Q: The target is an Hpt domain-containing protein: MSTDTPIDPEAIENLRALNPDDDDAFLKDIIGIFLEDTPQRIAELKQCLVSYDQPKFTRAAHSIKGSASNLGASLVRSVAEQIEHQSRNSGLGEMEPFIQKLESEFAVAKAELDRIAGL

The starting binder is a nanobody, numbered sequentially along its chain: EVQLVESGGGLVQAGGSLRLSCAASGFTFLRYAMDWYRQAPGKQRVVVASITAGGKPDYSNSVKGRFTISRDNAKNTVYLQMNSLKPEDTAVYYCAAGAGAAVGEDKDYWGQGTQVTVSS

Predicted complex (target, then binder):
């Protein structure tokens, strides 16, 4: 079931279909962006809680949402979307549990993307 | 430099249609999800439609069934077909590259926006 998988296989196949003759080079680029950027954005979320920088916090959550969407990392996307929406509308209160959930979902997604990319 | 240029806005009667375009340059368009946002007067900017690099669309509940997002990777362009427009759709519409458009970038990429006004 798609909600039980960390990576939607349709999203992966759609990326492959854009460049079918490239030995997954395009797909690996997109995976690499997500895997490199997301830890940086999570660190930024944590820093923004300390500094009370709500606009930067919201932008970091938006960044994670976009990267996760590209790869069909649906649970990462869902948590990032909740963080983005709530921080935009209600401020930075009680965000630590959401960030912990985001980290957990990212770790699961990373493990599957490593297998997909042959890392 | 990243540029996103929206066009196609204007004044339209309720029930009418508009097609927005967003021409992108300065980044590898194929790699990124693209979003349409809107900002109504006095309101926060909110996402209305998104499309993945692979072409899978997603919509907010307020526009689902009326709006269609699409992308043309050969032209580096994303579109928003808006049908059955309502006065509540009146807003400035912004194109945005998906979050983290390039590795090492720390700012959002937005267009300047295009005004859509729906008269009753």
């Amino acid at each position: 079931m798609s909600t039980d998988t960390p990576i939607d296989p349709e999203a992966i196949e759609n990326l492959r279909a854009l460049n079918p003759d490239d030995d997954d080079a395009f797909l690996k680029d997109i995976i690499g962006i997500f895997l490199e950027d997301t830890p940086q954005r999570i660190a930024e979320l944590k820093q923004c809680l300390v500094s009370y920088d709500q606009p930067k916090f919201t932008r970091a959550a938006h960044s994670i949402k976009g990267s996760a969407s590209n790869l069909g990392a649906s649970l990462v996307r869902s948590v990032a979307e909740q963080i983005e929406h709530q921080s935009r509308n209600s401020g930075l209160g009680e965000m630590e549990p959401f960030i912990q959930k985001l980290e957990s979902e990212f770790a699961v997604a990373k493990a599957e993307l490593d297998r997909i990319a042959g890392l | 430099e990243v540029q996103l240029v929206e066009s196609g806005g204007g004044l339209v009667q309720a029930g009418g249609s508009l097609r927005l375009s967003c021409a992108a340059s300065g980044f590898t368009f194929l790699r990124y999800a693209m979003d349409w946002y809107r900002q109504a007067p006095g309101k926060q900017r909110v996402v209305v439609a998104s499309i993945t690099a692979g072409g899978k669309p997603d919509y907010s509940n307020s526009v689902k069934g009326r709006f269609t997002i699409s992308r043309d990777n050969a032209k580096n362009t994303v579109y928003l077909q808006m049908n059955s427009l309502k006065p509540e759709d009146t807003a400035v519409y912004y194109c945005a590259a998906g979050a983290g458009a390039a590795v090492g970038e720390d700012k959002d990429y937005w267009g300047q926006g295009t005004q859509v006004t729906v008269s009753s």

How does it sit on the target?

A: It has no reliably predicted pose. All structures and binding effects here are computed, not measured in a laboratory.

Q: Then A99, in the binder's CDR3 loop, has no assignable contacts. What is A99P likely to do to binding?

A: Likely diminish it. The pose is still uncertain, so contacts cannot explain why. The starting design remains the current lead.

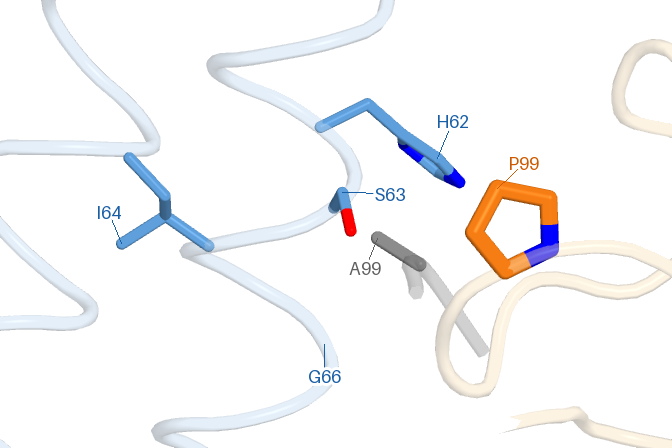
A99P near target H62, S63, I64 and G66, with the old side chain gray, the new one orange and target residues blue. Throughout, dashed lines are the polar contacts of just the one model drawn; the discussion ignores those that don't recur across predictions.

Q: Binder G54, in CDR2, has no defined partner either. Is G54R predicted to be better, worse or a tie?

A: Worse. Arginine adds bulk and charge, but without a dependable pose the cause is unclear. G54 stays.

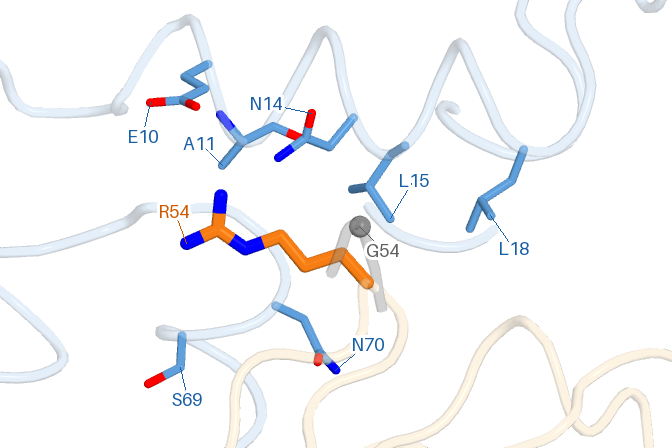
G54R with target residues including N14, L15, L18 and N70.

Q: If A53L in CDR2 and A99H in CDR3 were combined, both at sites without known contacts, would the binder lose grip?

A: Yes, its predicted grip would loosen, and the pair is dropped. No clear pose emerges, and neither mutation can be blamed separately.

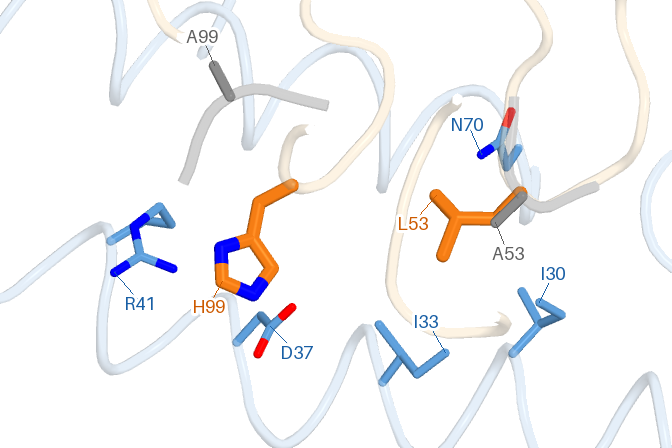
A53L and A99H near target I30, I33, D37, R41 and N70, with the old binder laid onto the new pose.

Q: Binder T52, in CDR2, is likewise unplaced. Does T52Y tend to improve or spoil binding?

A: It tends to improve predicted binding, and this variant becomes the current lead. The binder now has a defined pose, with Y52 against target G66, S69 and N70. The larger side chain may supply surface that helps it settle.

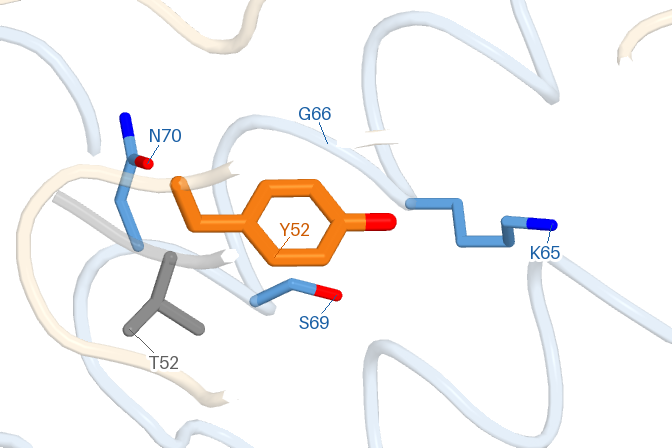
T52Y beside target K65, G66, S69 and N70.

Q: In that pose, A33 in CDR1 rests on target G66, the backbone of A53 hydrogen-bonds to target N70, and G100 in CDR3 grazes target D37. What are A33N, A53L and G100I together likely to do?

A: Likely enhance binding greatly, and all three carry forward. N33 hydrogen-bonds to target N70 and the G66 backbone. L53 keeps the backbone bond and nestles against target L15, I30 and N70, while I100 only skims target D37, Q40 and R41.

Elsewhere, binder Y32 meets target I33, and binder S50 and the A101 backbone hydrogen-bond to target H62 and D37, respectively. Binder Y52 leaves target N70, and G54 loses its backbone bonds to target N14 and N70. New polar pairing beside hydrophobic packing plausibly outweighs those losses, though the credit belongs to the set.

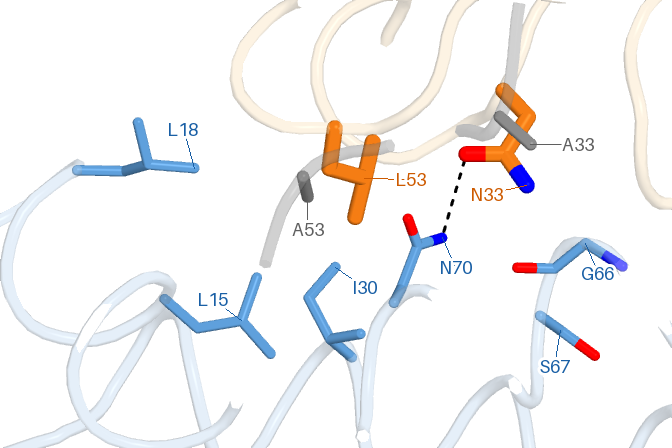
A53L and A33N among target L15, L18, I30, G66, S67 and N70.

Q: Binder Y52 still lies on target G66 and S69, and D108 in CDR3 forms a salt bridge with target R59. Is Y52N with D108Y better, worse or a tie?

A: Better in the prediction, making it the current lead. N52 hydrogen-bonds to the side chain and backbone of target S69, and Y108 lies against target R59. The pose shifts: binder D58 gains a salt bridge with target R77 while nearing the like-charged E81, and binder V103 reaches target D37. Binder R31 loses its packing on target I30 and I33, as does Y32 on target I33. An amide may suit that serine better than a ring does, but the mutations' effects cannot be separated.

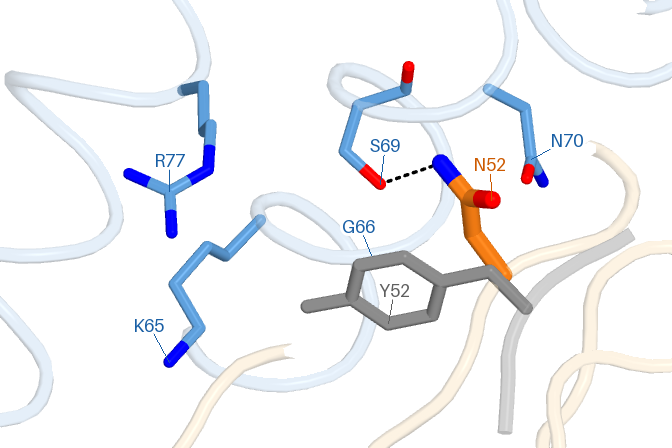
Y52N with target K65, G66, S69, N70 and R77.

Q: In CDR3, I100 now sits on target S67, and K107 has no lasting contact. Would I100V with K107D lose grip?

A: No, its predicted grip stays about the same, and the current lead stands. V100 rests on target I33. D107 forms a salt bridge with target R41 but lies near target E44, so attraction and repulsion may cancel.

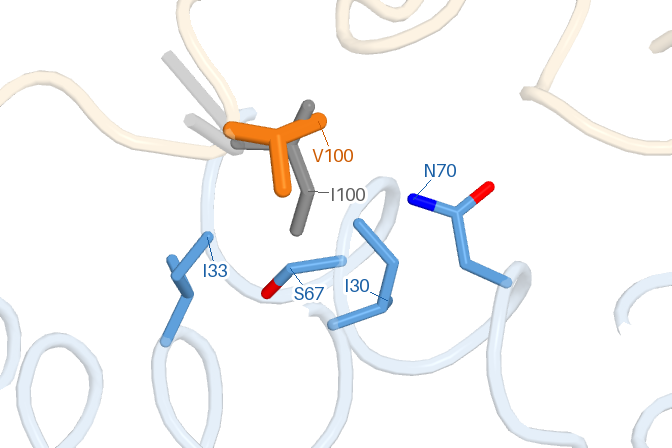
I100V near target I30, I33, S67 and N70.

Q: Binder L53 fits against target L15, I30 and N70, with a backbone bond to that asparagine. Does L53W tend to improve or spoil binding?

A: It tends to spoil predicted binding badly, so leucine stays. The binder can no longer be placed reliably, perhaps because tryptophan is too bulky for this spot.

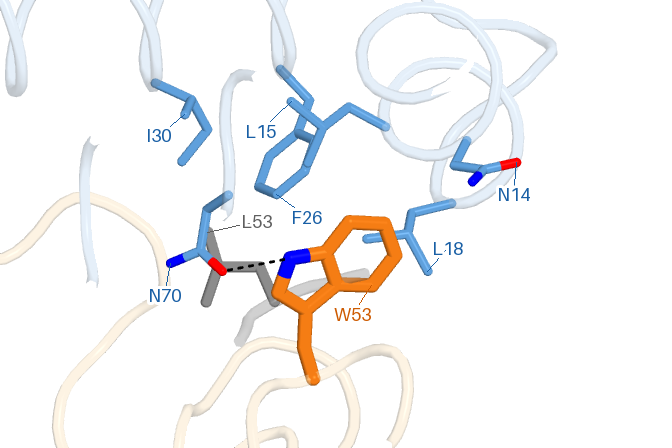
L53W amid target N14, L15, L18, F26, I30 and N70.

Q: What is L53Q, closer in size to that same leucine, likely to do?

A: Likely diminish binding sharply, so it is not kept. Q53 retains the backbone bond to target N70 and adds a side-chain bond, but loses target L15 and I30. The bridge from binder D58 to target R77 also goes. Extra polar bonding apparently cannot replace the hydrophobic fit.

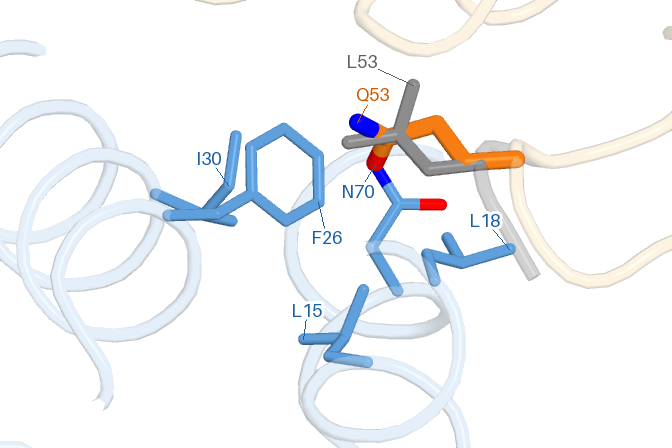
L53Q with target L15, L18, F26, I30 and N70.

Q: Binder L30 in CDR1 touches target L18 and F26, N52 bonds to target S69, and V103 in CDR3 leans on target E36 and D37. How would you tag L30I, N52T and V103D together: better, worse or tie?

A: Worse, as modelled, leaving the current lead unchanged. The new isoleucine keeps only target F26, T52 merely brushes target G66, S69 and N70, and D103 hardly reaches target Q40. Lost packing, lost hydrogen bonds or an acid near acidic neighbours could each contribute.

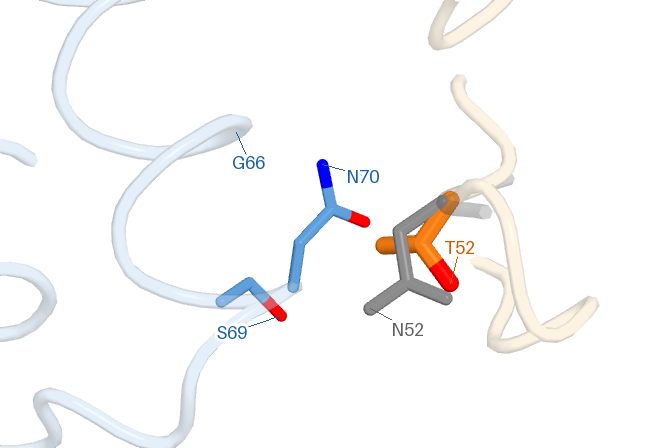
N52T beside target G66, S69 and N70.

Q: S50 in CDR2 hydrogen-bonds to target H62. Would the S50H variant lose grip?

A: Yes, its grip is expected to loosen, so serine stays. H50 presses against target H62 without the hydrogen bond, and binder V103 comes off target D37. A small polar group probably fits better here.

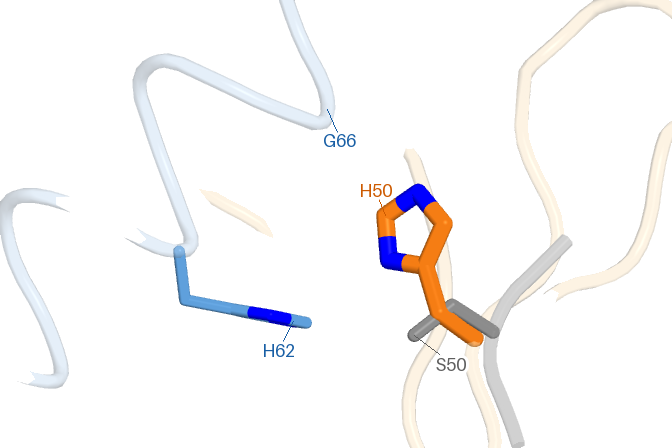
S50H next to target H62 and G66.

Q: Does V103S, replacing the valine against target E36 and D37, tend to improve or spoil binding?

A: It seems to do neither in the prediction, and is not adopted. S103 makes no persistent contact, suggesting that the valine's packing adds little.

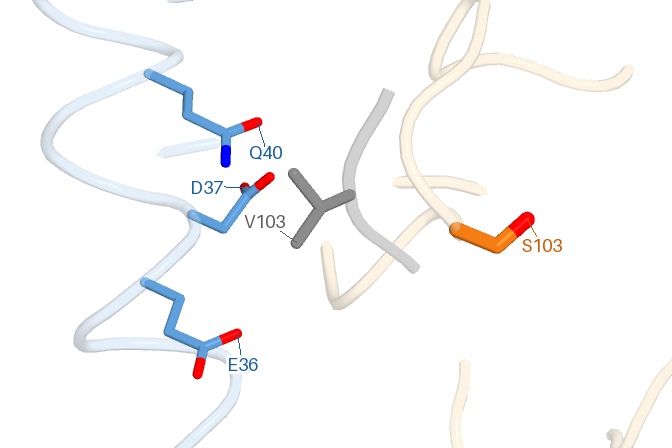
V103S near target E36, D37 and Q40.

Q: G98 in CDR3 has no consistent target partner. What is G98D likely to do to binding?

A: Likely enhance it, and this variant becomes the current lead. D98 sits against target S63 and hydrogen-bonds to it. The backbones of binder A99 and A102 gain bonds to target R41 and D37, respectively, although V103 loses its packing on the latter. The aspartate may anchor the loop so that its backbone can engage.

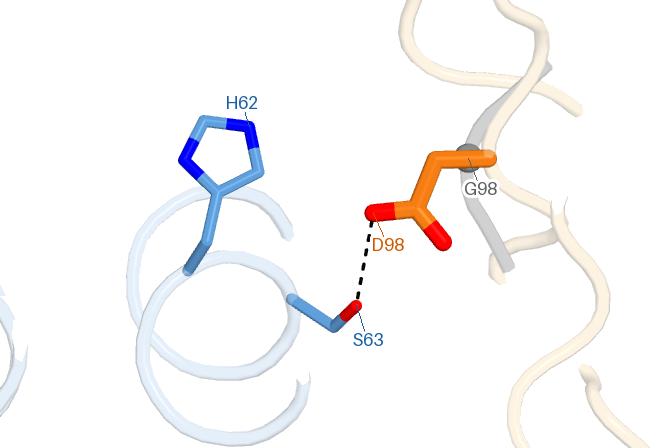
G98D beside target H62 and S63.

Q: Binder N33 hydrogen-bonds to target N70 and the G66 backbone. Is N33D better, worse or a tie?

A: Far worse by prediction, so asparagine stays. D33 keeps the bond to target N70 but not to G66, and binder L30 slips off target F26. The likely reason is that aspartate, though similar in shape, cannot donate a hydrogen bond to a backbone carbonyl.

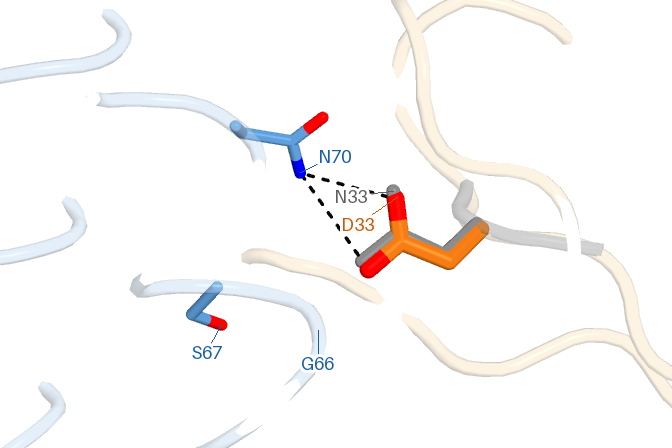
N33D with target G66, S67 and N70.

Q: D58 in CDR2 forms salt bridges with target K65 and R77, near E81. Binder I100 now rests on target I33, and V103 grazes target D37 and Q40. Would combining D58G, I100V and V103Y cost grip?

A: Yes, the modelled grip would loosen greatly, and the set is dropped. G58 has no stable contact, V100 only skims target I30, I33 and N70, and binder A102 loses its bond to target D37. Y103 packs and bonds with target E36, and binder Y108 bonds to target S63, without making up the loss. The missing salt bridges are a plausible cause, but this variant does not isolate them.

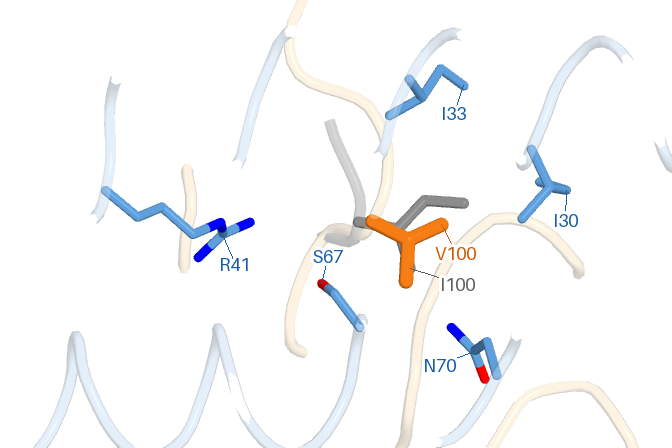
I100V among target I30, I33, R41, S67 and N70.

Q: A102 in CDR3 bonds to target D37 through its backbone. Does A102H tend to improve or spoil binding?

A: It seems to do neither to predicted binding, so alanine remains. H102 only brushes target D37 and R41, which suggests that this backbone bond is dispensable.

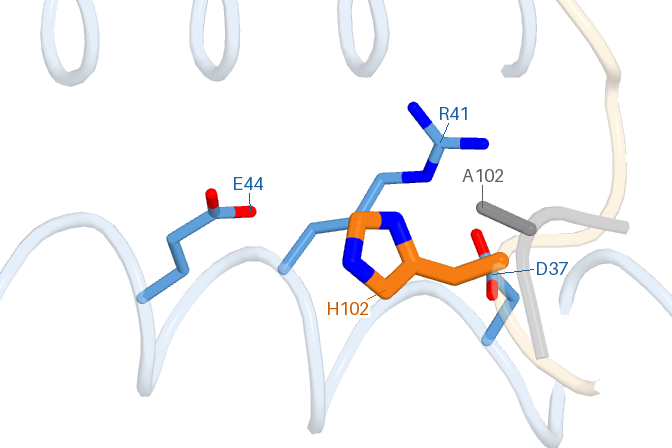
A102H near target D37, R41 and E44.

Q: Returning to binder N33 and its bonds to target G66 and N70, what is N33S likely to do?

A: Likely diminish binding severely, so the current lead holds. S33 scarcely reaches either partner, and binder A102 loses its bond to target D37. Serine can donate a hydrogen bond but is probably too short here.

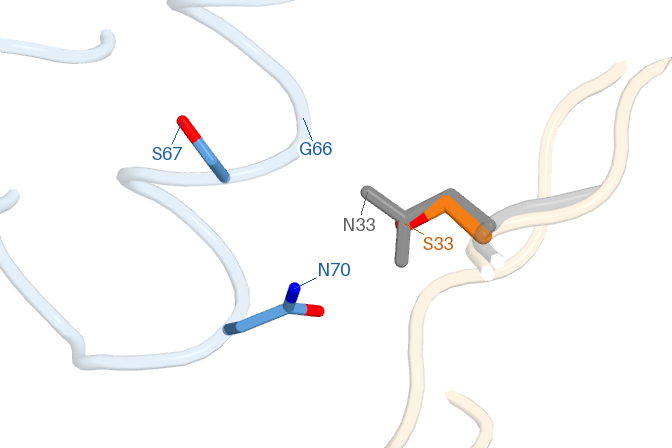
N33S with target G66, S67 and N70.

Q: A101 in CDR3 lies against target I33. Is A101S better, worse or a tie?

A: A predicted tie, and alanine is kept. S101 makes only glancing contact with target I33, D37 and R41, so the alanine's packing appears to matter little.

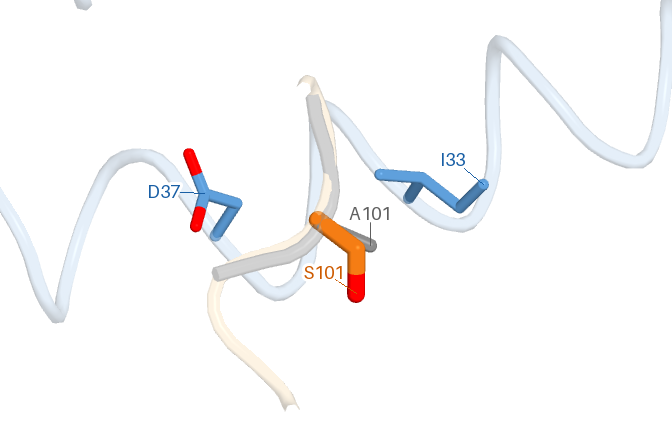
A101S beside target I33 and D37.

Q: Binder N52 bonds to target S69 and touches N70, D98 bonds and packs with target S63, and Y108 rests on target R59. Would a variant with N52T, D98H and Y108R lose grip?

A: Yes, its predicted grip would be far looser, so it is not carried forward. T52 touches target S69 and N70 without hydrogen bonds, and H98 just grazes target H62. R108 still lies on target R59, but brings like charges together. Lost bonds and repulsion may both contribute, in unknown shares.

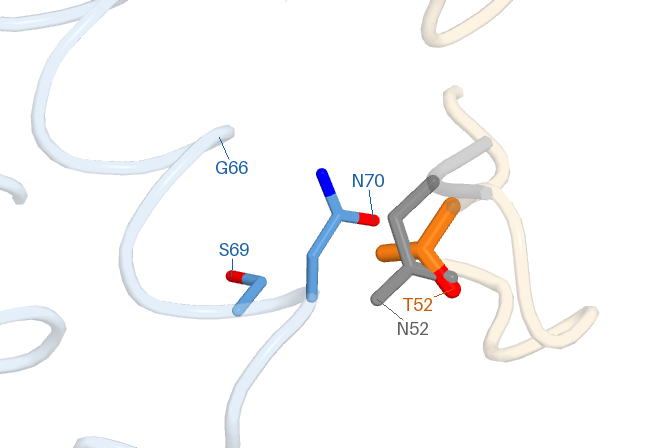
N52T near target G66, S69 and N70.

Q: Which design ranks best overall?

A: The one carrying A33N, T52N, A53L, G98D, G100I and D108Y. It has a confidently modelled interface and is predicted to bind far better than the start: EVQLVESGGGLVQAGGSLRLSCAASGFTFLRYNMDWYRQAPGKQRVVVASINLGGKPDYSNSVKGRFTISRDNAKNTVYLQMNSLKPEDTAVYYCAADAIAAVGEDKYYWGQGTQVTVSS

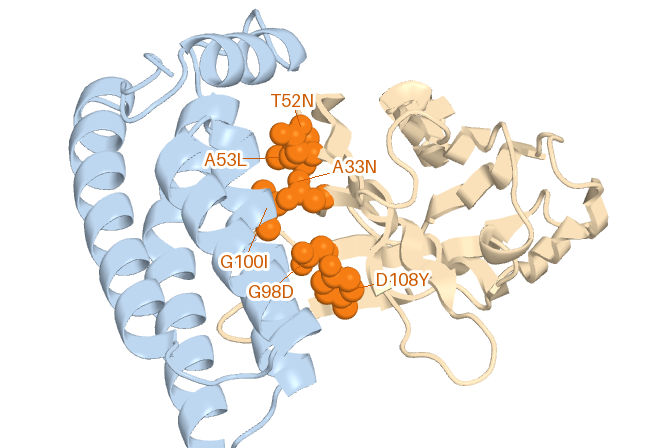
The whole final complex, with the target pale blue, the binder pale orange and side chains that differ from the start as orange spheres.

Q: What does this target want from a binder?

A: The predictions favor precise hydrogen bonding around target G66, S69 and N70, next to hydrophobic packing on target L15 and I30. Single mutations give the clearest evidence. Binder position 33 prefers asparagine, apparently for its reach and donor group. Position 53 prefers a medium-sized hydrophobic residue such as leucine, and position 98 benefits from aspartate facing target S63.

Combined mutations give less certain support for binder N52 at target S69, an acid at binder position 58 facing target K65 and R77, and binder Y108 against target R59. Binder positions 101 to 103 tolerate the single mutations tried.

The predictions argue against a bulky aromatic or polar residue at binder position 53, aspartate or serine at 33, and histidine at 50. More tentatively, they discourage removing the acid at 58 or placing a positive charge beside target R59.